# Nanobody substitutions against a polymerase beta nucleotidyltransferase domain

The target is a bacterial polymerase beta nucleotidyltransferase domain-containing protein.

Target sequence: MINNDIKEIKDSLFSIAPYIFSNRPVLFAYLYGSYATGNVHPFSDLDIGVYIDDVPDLKYLELELSLSLEIDAKIESDVRTEVRIINNLPLVVIGNIITEGSLIYSINENIRVDFEVYVRKAYFDFLPVIRRYQNTYTDSAVC

Starting nanobody, numbered sequentially along the chain: DVQLVESGGGLVQPGGSLRLSCAASESISNIFLMAWYRQGPGEQRELVAVITQSGSTDYADSVKGRFTISRDNAKNMVYLLMSNLRPEDTAVYYCNRLSRDPWGQGTQVTVSS

Structure prediction before any mutation:
Amino acid sequence: MINNDIKEIKDSLFSIAPYIFSNRPVLFAYLYGSYATGNVHPFSDLDIGVYIDDVPDLKYLELELSLSLEIDAKIESDVRTEVRIINNLPLVVIGNIITEGSLIYSINENIRVDFEVYVRKAYFDFLPVIRRYQNTYTDSAVC
Amino acid sequence: DVQLVESGGGLVQPGGSLRLSCAASESISNIFLMAWYRQGPGEQRELVAVITQSGSTDYADSVKGRFTISRDNAKNMVYLLMSNLRPEDTAVYYCNRLSRDPWGQGTQVTVSS
Repeated sequence: MINNDIKEIKDSLFSIAPYIFSNRPVLFAYLYGSYATGNVHPFSDLDIGVYIDDVPDLKYLELELSLSLEIDAKIESDVRTEVRIINNLPLVVIGNIITEGSLIYSINENIRVDFEVYVRKAYFDFLPVIRRYQNTYTDSAVC
Repeated sequence: DVQLVESGGGLVQPGGSLRLSCAASESISNIFLMAWYRQGPGEQRELVAVITQSGSTDYADSVKGRFTISRDNAKNMVYLLMSNLRPEDTAVYYCNRLSRDPWGQGTQVTVSS
């Protein structure tokens, strides 16, 4: 029963995404978080990451809220949508979105593929450095 | 912030060619997307071409097959080779990292017979 509700929400999202994003400065978008992984809880948001063009930083919140409201209006569910612009997020966060998320919209697949390669390459190059610092910090705390 | 300086514009006859250059003040090696935009008289600025860090490109339909974007990450340069130019290509051309303020001065391209 819960899995069918998740599937219906995801199917609805995939169906409406072309209409919502094609009229906005969105190059590609991902479903991520609990709805992408299937670990949905009663207060889980429908988390959507968008990679955008031609929007000043001052307008980010306005665009995020506008997209969230438009998606909520078209999805017949009590779930709340949270749209996040991903252009300037930390590489670890973007890497998790791409790895555990699902692509729901793309204006150009070659650019999207290159973006994912770019992020994964930088993410994996950086990951050993993070793990080395974490191990050093943990070892230092063991006395 | 990266400062971008456009150059290479000018007056050219229809069917002619121009090569626009964009010089960056800092390294562009870690900038995922570089792009050329243009703005005609009384028009909104429009995306013309994009190039990824690894060299994948895309173009507006109006210029596809006539324009070629390229980038030289080692020299911090982005280029737009425009061929078979038409009067409707008349515009100020801007280079940017995916629609970020501030914009440069641009370079004027005028195609006139």

All structures and outcomes here are computed predictions, untested by experiment.

## Round 1: F32W and R100K

The binder's Phe32, in CDR1, rests against target Tyr51, Ile111, Asp114, Phe115 and Tyr118. Its Arg100, in CDR3, forms a salt bridge with target Asp57. What do tryptophan and lysine do in their places?

Prediction: The variant ranks about level with the start, which remains the running best, since only higher-ranking variants are kept. Trp32 adds target Phe28 and a hydrogen bond to Asp114, but Lys100 loses the salt bridge and only grazes target Asn88. Binder Thr52 also leaves target Ile111. Gains and losses may cancel.

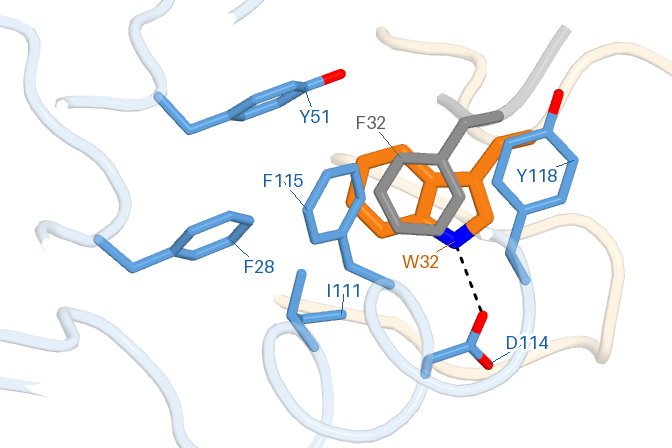
F32W among target Phe28, Tyr51, Ile111, Asp114, Phe115 and Tyr118, with the old side chain gray, the new one orange and target residues blue. Only one of the repeated predictions is pictured each time, with dashes for its possible hydrogen bonds; only those that persist from model to model count as bonds in the text.

## Round 2: L33V and D101E

Binder Leu33 (CDR1) brushes target Leu27, Tyr51 and Ile111, and binder Asp101 (CDR3) brushes target Pro56. What follows from shortening the first and lengthening the second?

Prediction: The variant ranks far lower, with no reliable placement on the target. Such light contacts do not explain the drop.

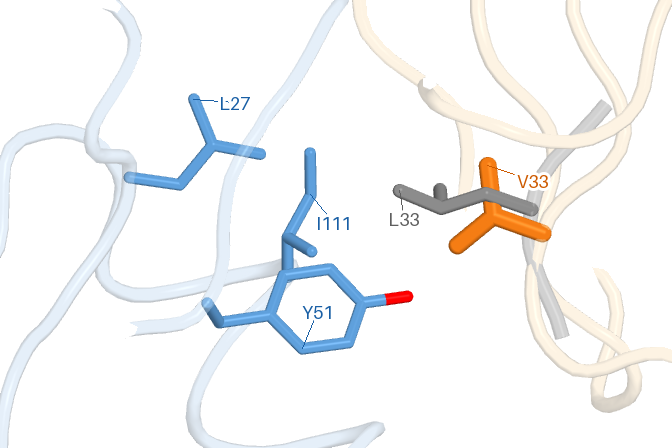
L33V near target Leu27, Tyr51 and Ile111.

## Round 3: F32M and T52N

Binder Phe32 sits in the largely hydrophobic patch around target Tyr51 and Phe115. Binder Thr52 (CDR2) lies against target Ile111 and hydrogen-bonds to Asp114. How do methionine and asparagine compare?

Prediction: Predicted binding is much weaker, and the complex is uncertain. Methionine lacks a flat ring to set against aromatic neighbors, and asparagine lacks threonine's methyl group. Either loss could be responsible.

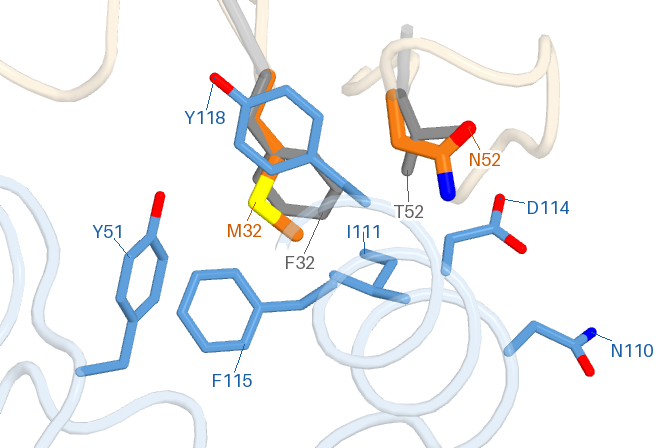
F32M and T52N, laid onto the earlier pose, near target Tyr51, Ile111, Asp114 and Phe115.

## Round 4: T52I and D58Q

In the binder's CDR2, Thr52 hydrogen-bonds to target Asp114 and Asp58 to target Asn108. What happens with isoleucine and glutamine here?

Prediction: The design ranks far lower and has no dependable binding arrangement. Isoleucine's side chain cannot donate a hydrogen bond, while the longer glutamine may fit poorly beside target Asn108.

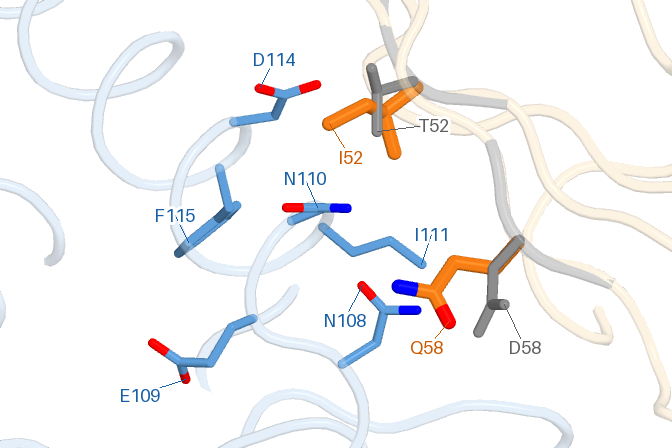
D58Q and T52I, laid onto the earlier pose, near target Asn108, Ile111 and Asp114.

## Round 5: D58S and R100L

Binder Asp58 bonds to target Asn108, and binder Arg100 pairs with target Asp57. What is the effect of making both neutral?

Prediction: Much weaker binding is predicted, without a clear docking position. Leucine cannot pair with an acidic residue, and serine may fall short of target Asn108, so two polar links are probably at stake.

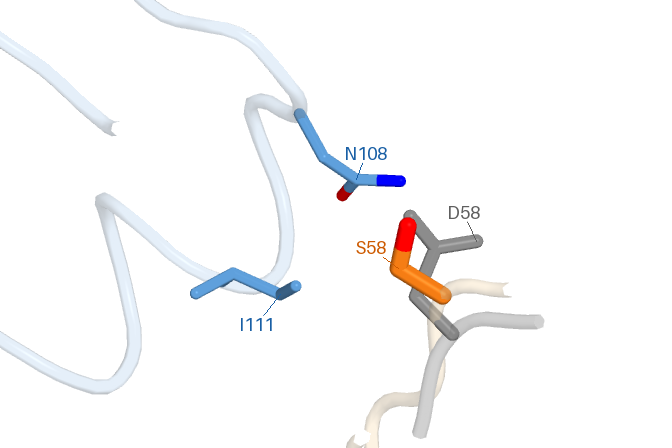
D58S near target Asn108 and Ile111.

## Round 6: S54A and R100K

Binder Ser54 (CDR2) hydrogen-bonds to target Asp114, and binder Arg100 bridges to target Asp57. How does the design fare with alanine and lysine?

Prediction: It ranks higher, and both substitutions enter the running best. Ala54 only skims target Asp114, Lys100 only skims target Asn88, and the binder's framework Tyr37 loses its hydrogen bond to target Asp53. These losses do not explain the gain, though they show that not every polar contact is essential.

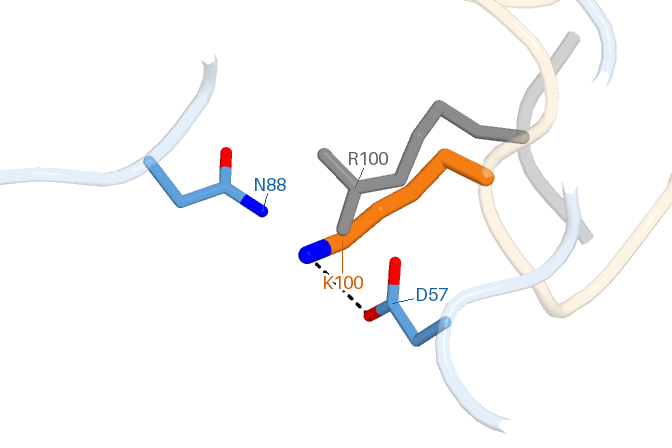
R100K near target Asp57 and Asn88.

## Round 7: Q53S and S56I

In the binder's CDR2, Gln53 leans on target Tyr118, while Ser56 touches target Asn110 and hydrogen-bonds to Asp114. What do a smaller residue at 53 and a hydrophobic one at 56 bring?

Prediction: The variant falls far below the running best, and its placement is unresolved. With binder Ser54 already gone, losing another hydroxyl beside target Asp114 may be costly. The shorter Ser53 could contribute too.

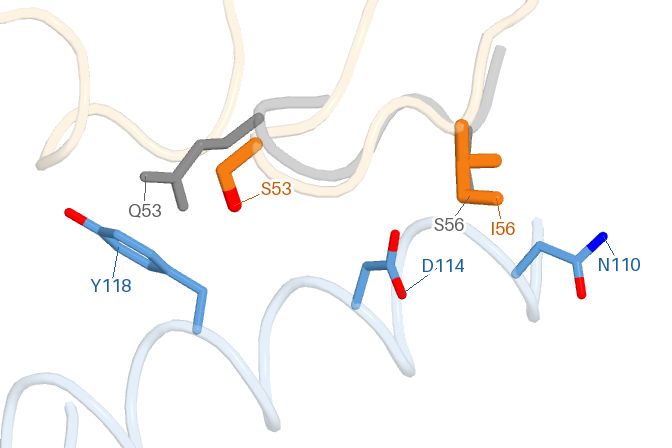
S56I and Q53S near target Asn110, Asp114 and Tyr118.

## Round 8: N30D and T52R

Binder Asn30 (CDR1) makes a backbone hydrogen bond with target Tyr118, and binder Thr52 nestles against target Ile111 and Asp114. What comes of putting charges at both positions?

Prediction: Predicted binding weakens sharply, and no trustworthy complex emerges. Arginine could pair with target Asp114 in principle, but may be too bulky for threonine's space. The separate effect of binder Asp30 is unknown.

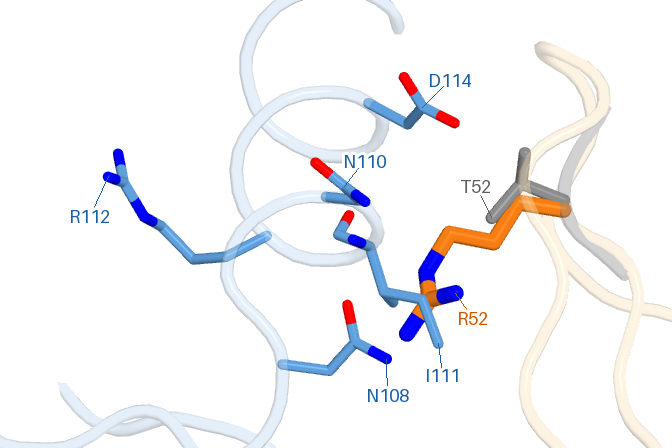
T52R, laid onto the earlier pose, near target Asn110, Ile111 and Asp114.

## Round 9: S56Q and S99H

Binder Ser56 bonds to target Asp114. Binder Ser99 (CDR3) hydrogen-bonds along the target loop of Asp53, Asp54 and Val55, partly through that loop's backbone. How do larger polar residues compare?

Prediction: They rank far lower, leaving the binding mode uncertain. Both can form hydrogen bonds, but perhaps not at the short range that serine spans.

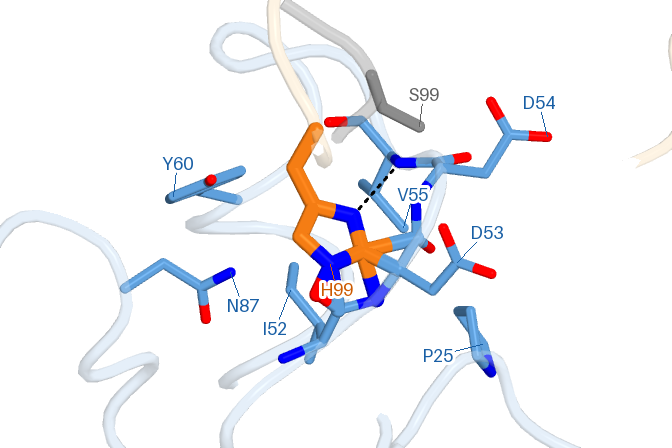
S99H near target Asp53, Asp54 and Val55.

## Round 10: N30Q and F32L

Binder Asn30 bonds through the backbone to target Tyr118, which also borders the patch holding binder Phe32. What do these chemically conservative substitutions do?

Prediction: Binding is predicted to be much weaker, with no settled orientation. A backbone bond need not depend on the side chain, so the lost ring is the likelier cause, although the pair cannot be separated.

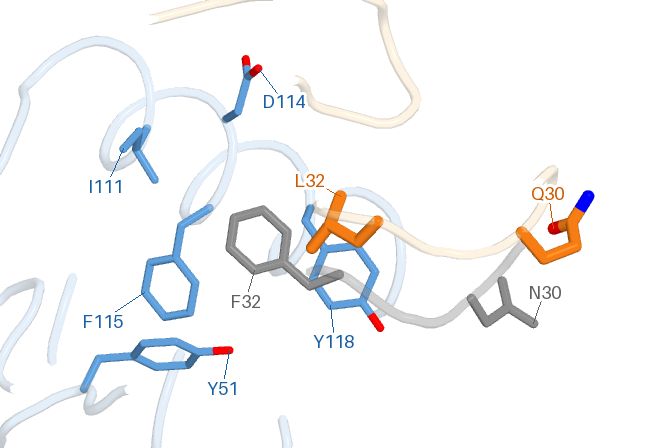
F32L and N30Q near target Tyr51, Ile111, Asp114, Phe115 and Tyr118.

## Round 11: F32N and D58T

Binder Phe32 contacts the target's aromatic cluster, and binder Asp58 bonds to target Asn108. What happens when both become small, neutral and polar?

Prediction: This variant ranks far lower and cannot be placed reliably. Asparagine probably leaves the hydrophobic patch poorly covered, and threonine may lose the bond to target Asn108.

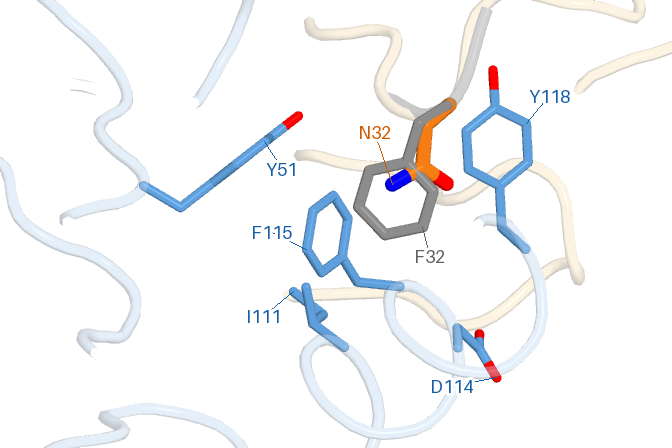
F32N, laid onto the earlier pose, near target Tyr51, Ile111, Phe115 and Tyr118.

## Round 12: A54F and D58S

Binder Ala54 lightly touches target Asp114, while binder Asp58 bonds to target Asn108. How do phenylalanine and serine fare?

Prediction: The design ranks lower, so neither is kept. Phe54 lies against target Asp114, Val117 and Tyr118, and Ser58 touches target Ile111 instead of bonding to Asn108. Binder Tyr37 regains its bond to target Asp53, but binder Asn30 and Ser99 lose bonds to target Tyr118 and Asp54, respectively. The added packing apparently does not cover the losses.

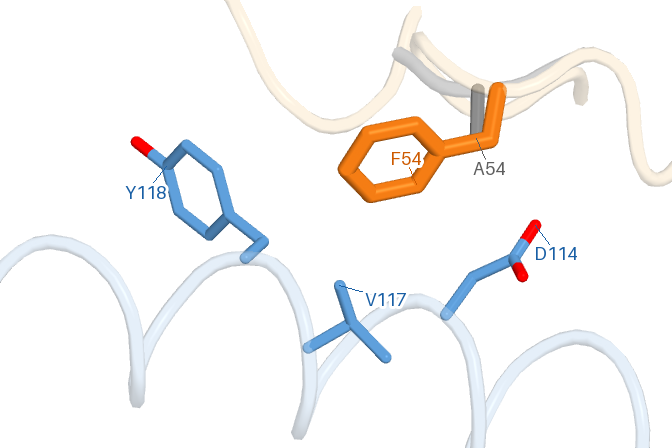
A54F near target Asp114, Val117 and Tyr118.

## Round 13: F32W and G55S

Binder Phe32 lies among target Tyr51, Ile111, Asp114, Phe115 and Tyr118, whereas binder Gly55 (CDR2) has no lasting target contact. What results from enlarging both?

Prediction: Predicted binding is stronger, and this becomes the running best. Trp32 leaves target Asp114, reaches Phe28 and hydrogen-bonds to Tyr51, while Ser55 stays clear of the target. Binder Tyr37 bonds to target Asp53 again, binder Leu98 gains target Leu27, and binder Gln53 trades target Tyr118 for a bond to the backbone of Asp114.

The larger ring plausibly fills the patch better. However, F32W brings no net gain in round 1, so Ser55 or the surrounding sequence may matter too.

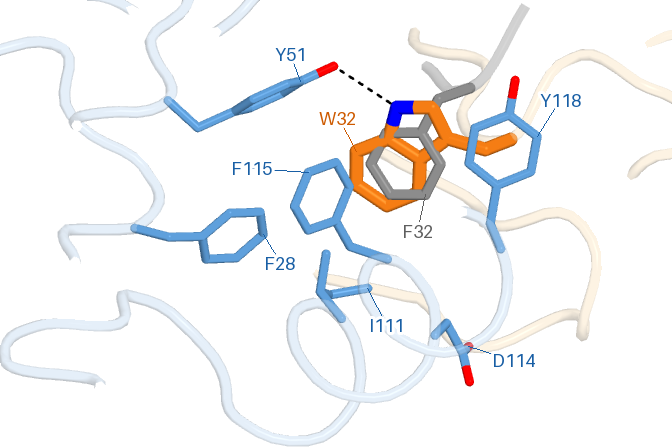
F32W among target Phe28, Tyr51, Ile111, Asp114, Phe115 and Tyr118.

## Round 14: L33F and T52L

Binder Leu33 grazes target Ile111, and binder Thr52 touches it while bonding to target Asp114. What does more hydrophobic bulk do here?

Prediction: The variant ranks far lower, without a credible docked structure. Leucine removes the hydroxyl at 52, and phenylalanine may crowd the binder's neighboring Trp32.

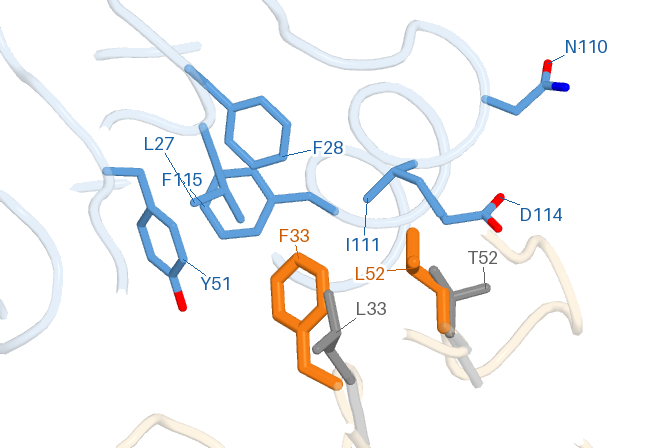
L33F and T52L, laid onto the earlier pose, near target Tyr51, Ile111, Asp114 and Phe115.

## Round 15: Q53N and L98R

Binder Gln53 bonds to the backbone of target Asp114. Binder Leu98 (CDR3) rests against target Leu27, Tyr51 and Asp53. How do asparagine and arginine compare?

Prediction: Weaker binding is predicted. Asn53 loses the bond and merely brushes target Tyr118. Arg98 makes only glancing contacts with target Tyr51, Asp53, Asp54, Asn87 and Asn88, and binder Asp58 no longer lies snugly against target Asn108. Nearby acids do not seem to make charge a replacement for leucine's fit.

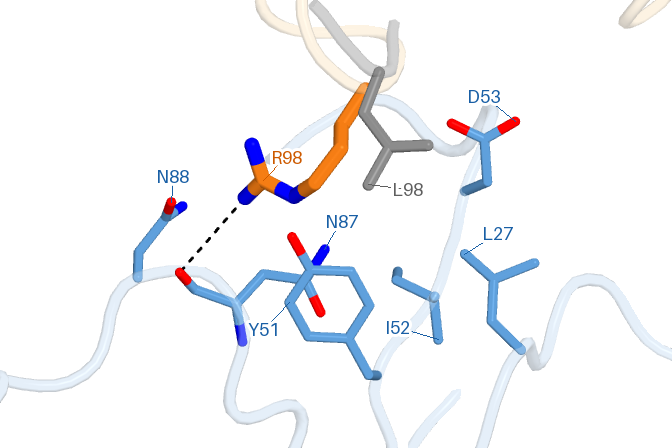
L98R near target Leu27, Tyr51, Asp53 and Asn87.

## Round 16: L33F and L98V

Binder Leu33 sits lightly by target Ile111, while binder Leu98 covers target Leu27 and Tyr51. What if the first grows and the second shrinks?

Prediction: The ranking is far lower and the complex poorly defined. Valine may be too short to reach target Leu27. L33F also appears in round 14, making it a suspect, but it is never tried alone.

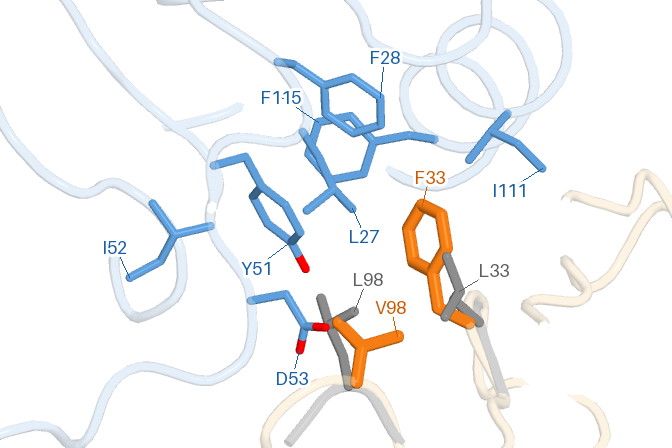
L98V and L33F, laid onto the earlier pose, near target Leu27, Phe28, Tyr51 and Ile111.

## Round 17: L98N and S99R

Binder Leu98 meets target Leu27, Tyr51 and Asp53, and binder Ser99 hydrogen-bonds to target Asp53 and Asp54. What do asparagine and arginine make of this site?

Prediction: The pair ranks lower. Asn98 hydrogen-bonds to target Tyr51, Asp53 and Asn87 but loses Leu27. Arg99 touches both target aspartates without serine's bonds, and binder Gln53 loses its bond to target Asp114. The new polar contacts seem not to repay what is given up.

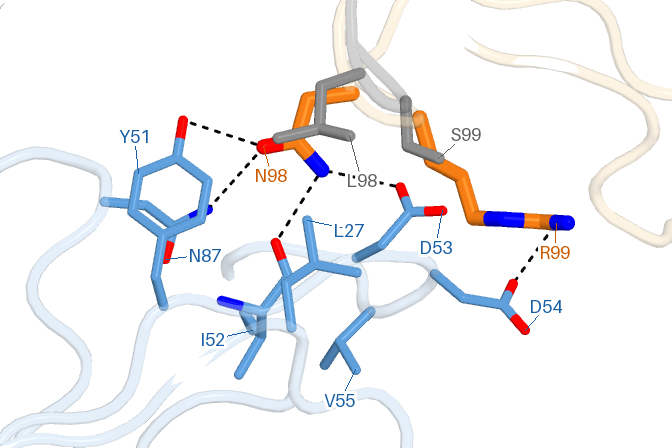
L98N and S99R near target Leu27, Tyr51, Asp53, Asp54 and Asn87.

## Round 18: V50M and D101G

Binder Val50 (CDR2) just reaches target Ile111, and binder Asp101 makes no persistent target contact. What changes with methionine and glycine?

Prediction: The variant ranks higher, and both substitutions are kept. Met50 settles against target Ile107 and Ile111, Gly101 remains out of contact, and binder Lys100 gains a hydrogen bond to target Asn88. Methionine's reach probably improves hydrophobic packing, while glycine may relax CDR3 or remove a negative charge near an acidic surface. Neither can take sole credit.

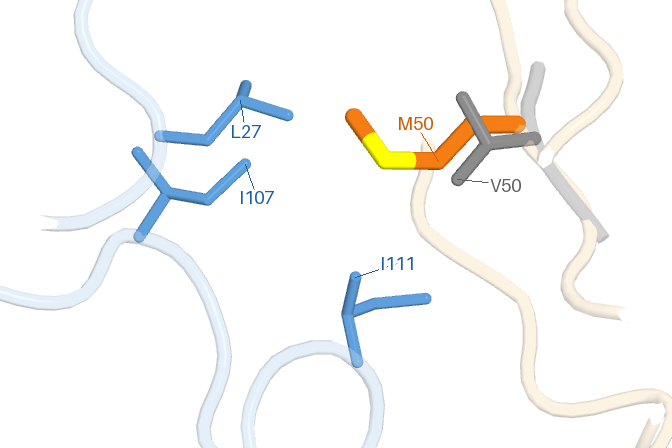
V50M near target Leu27, Ile107 and Ile111.

## The resulting design

The round 18 design is the best overall. It carries F32W, V50M, S54A, G55S, R100K and D101G, ranks far higher than the start and has a confidently predicted interface.

Final sequence: DVQLVESGGGLVQPGGSLRLSCAASESISNIWLMAWYRQGPGEQRELVAMITQASSTDYADSVKGRFTISRDNAKNMVYLLMSNLRPEDTAVYYCNRLSKGPWGQGTQVTVSS

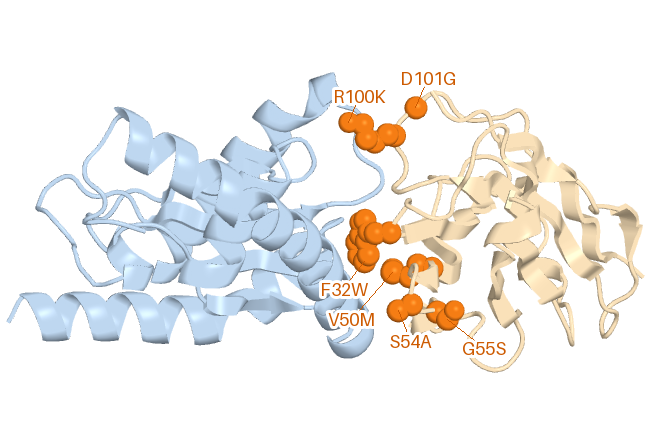
The whole final complex, with the target pale blue, the binder pale orange and side chains that differ from the start as orange spheres.

## What this target wants from a binder

Because the substitutions come in pairs, preferences at individual positions are inferences.

The predictions favor a hydrophobic center. Binder position 32 suits an aromatic ring, with tryptophan spanning target Phe28 and Tyr51 on the strands and Ile111, Phe115 and Tyr118 on the helix. Binder Leu98 covers target Leu27 and Tyr51, and Met50 reaches target Ile107 and Ile111.

Around this center, they favor short polar side chains: binder Thr52 and Ser56 for target Asp114, binder Asp58 for target Asn108, and binder Ser99 for the loop at target Asp53 and Asp54. That acidic loop also engages the binder's framework, through Tyr37 and a salt bridge from Arg45. A positive residue appears to suit binder position 100, where the final lysine pairs with target Asp57 and bonds to Asn88.

The predictions argue against removing the ring at binder position 32, replacing Thr52, Leu33 or Leu98, and enlarging Ser56 or Ser99. They also caution against adding contacts at the expense of those already in place.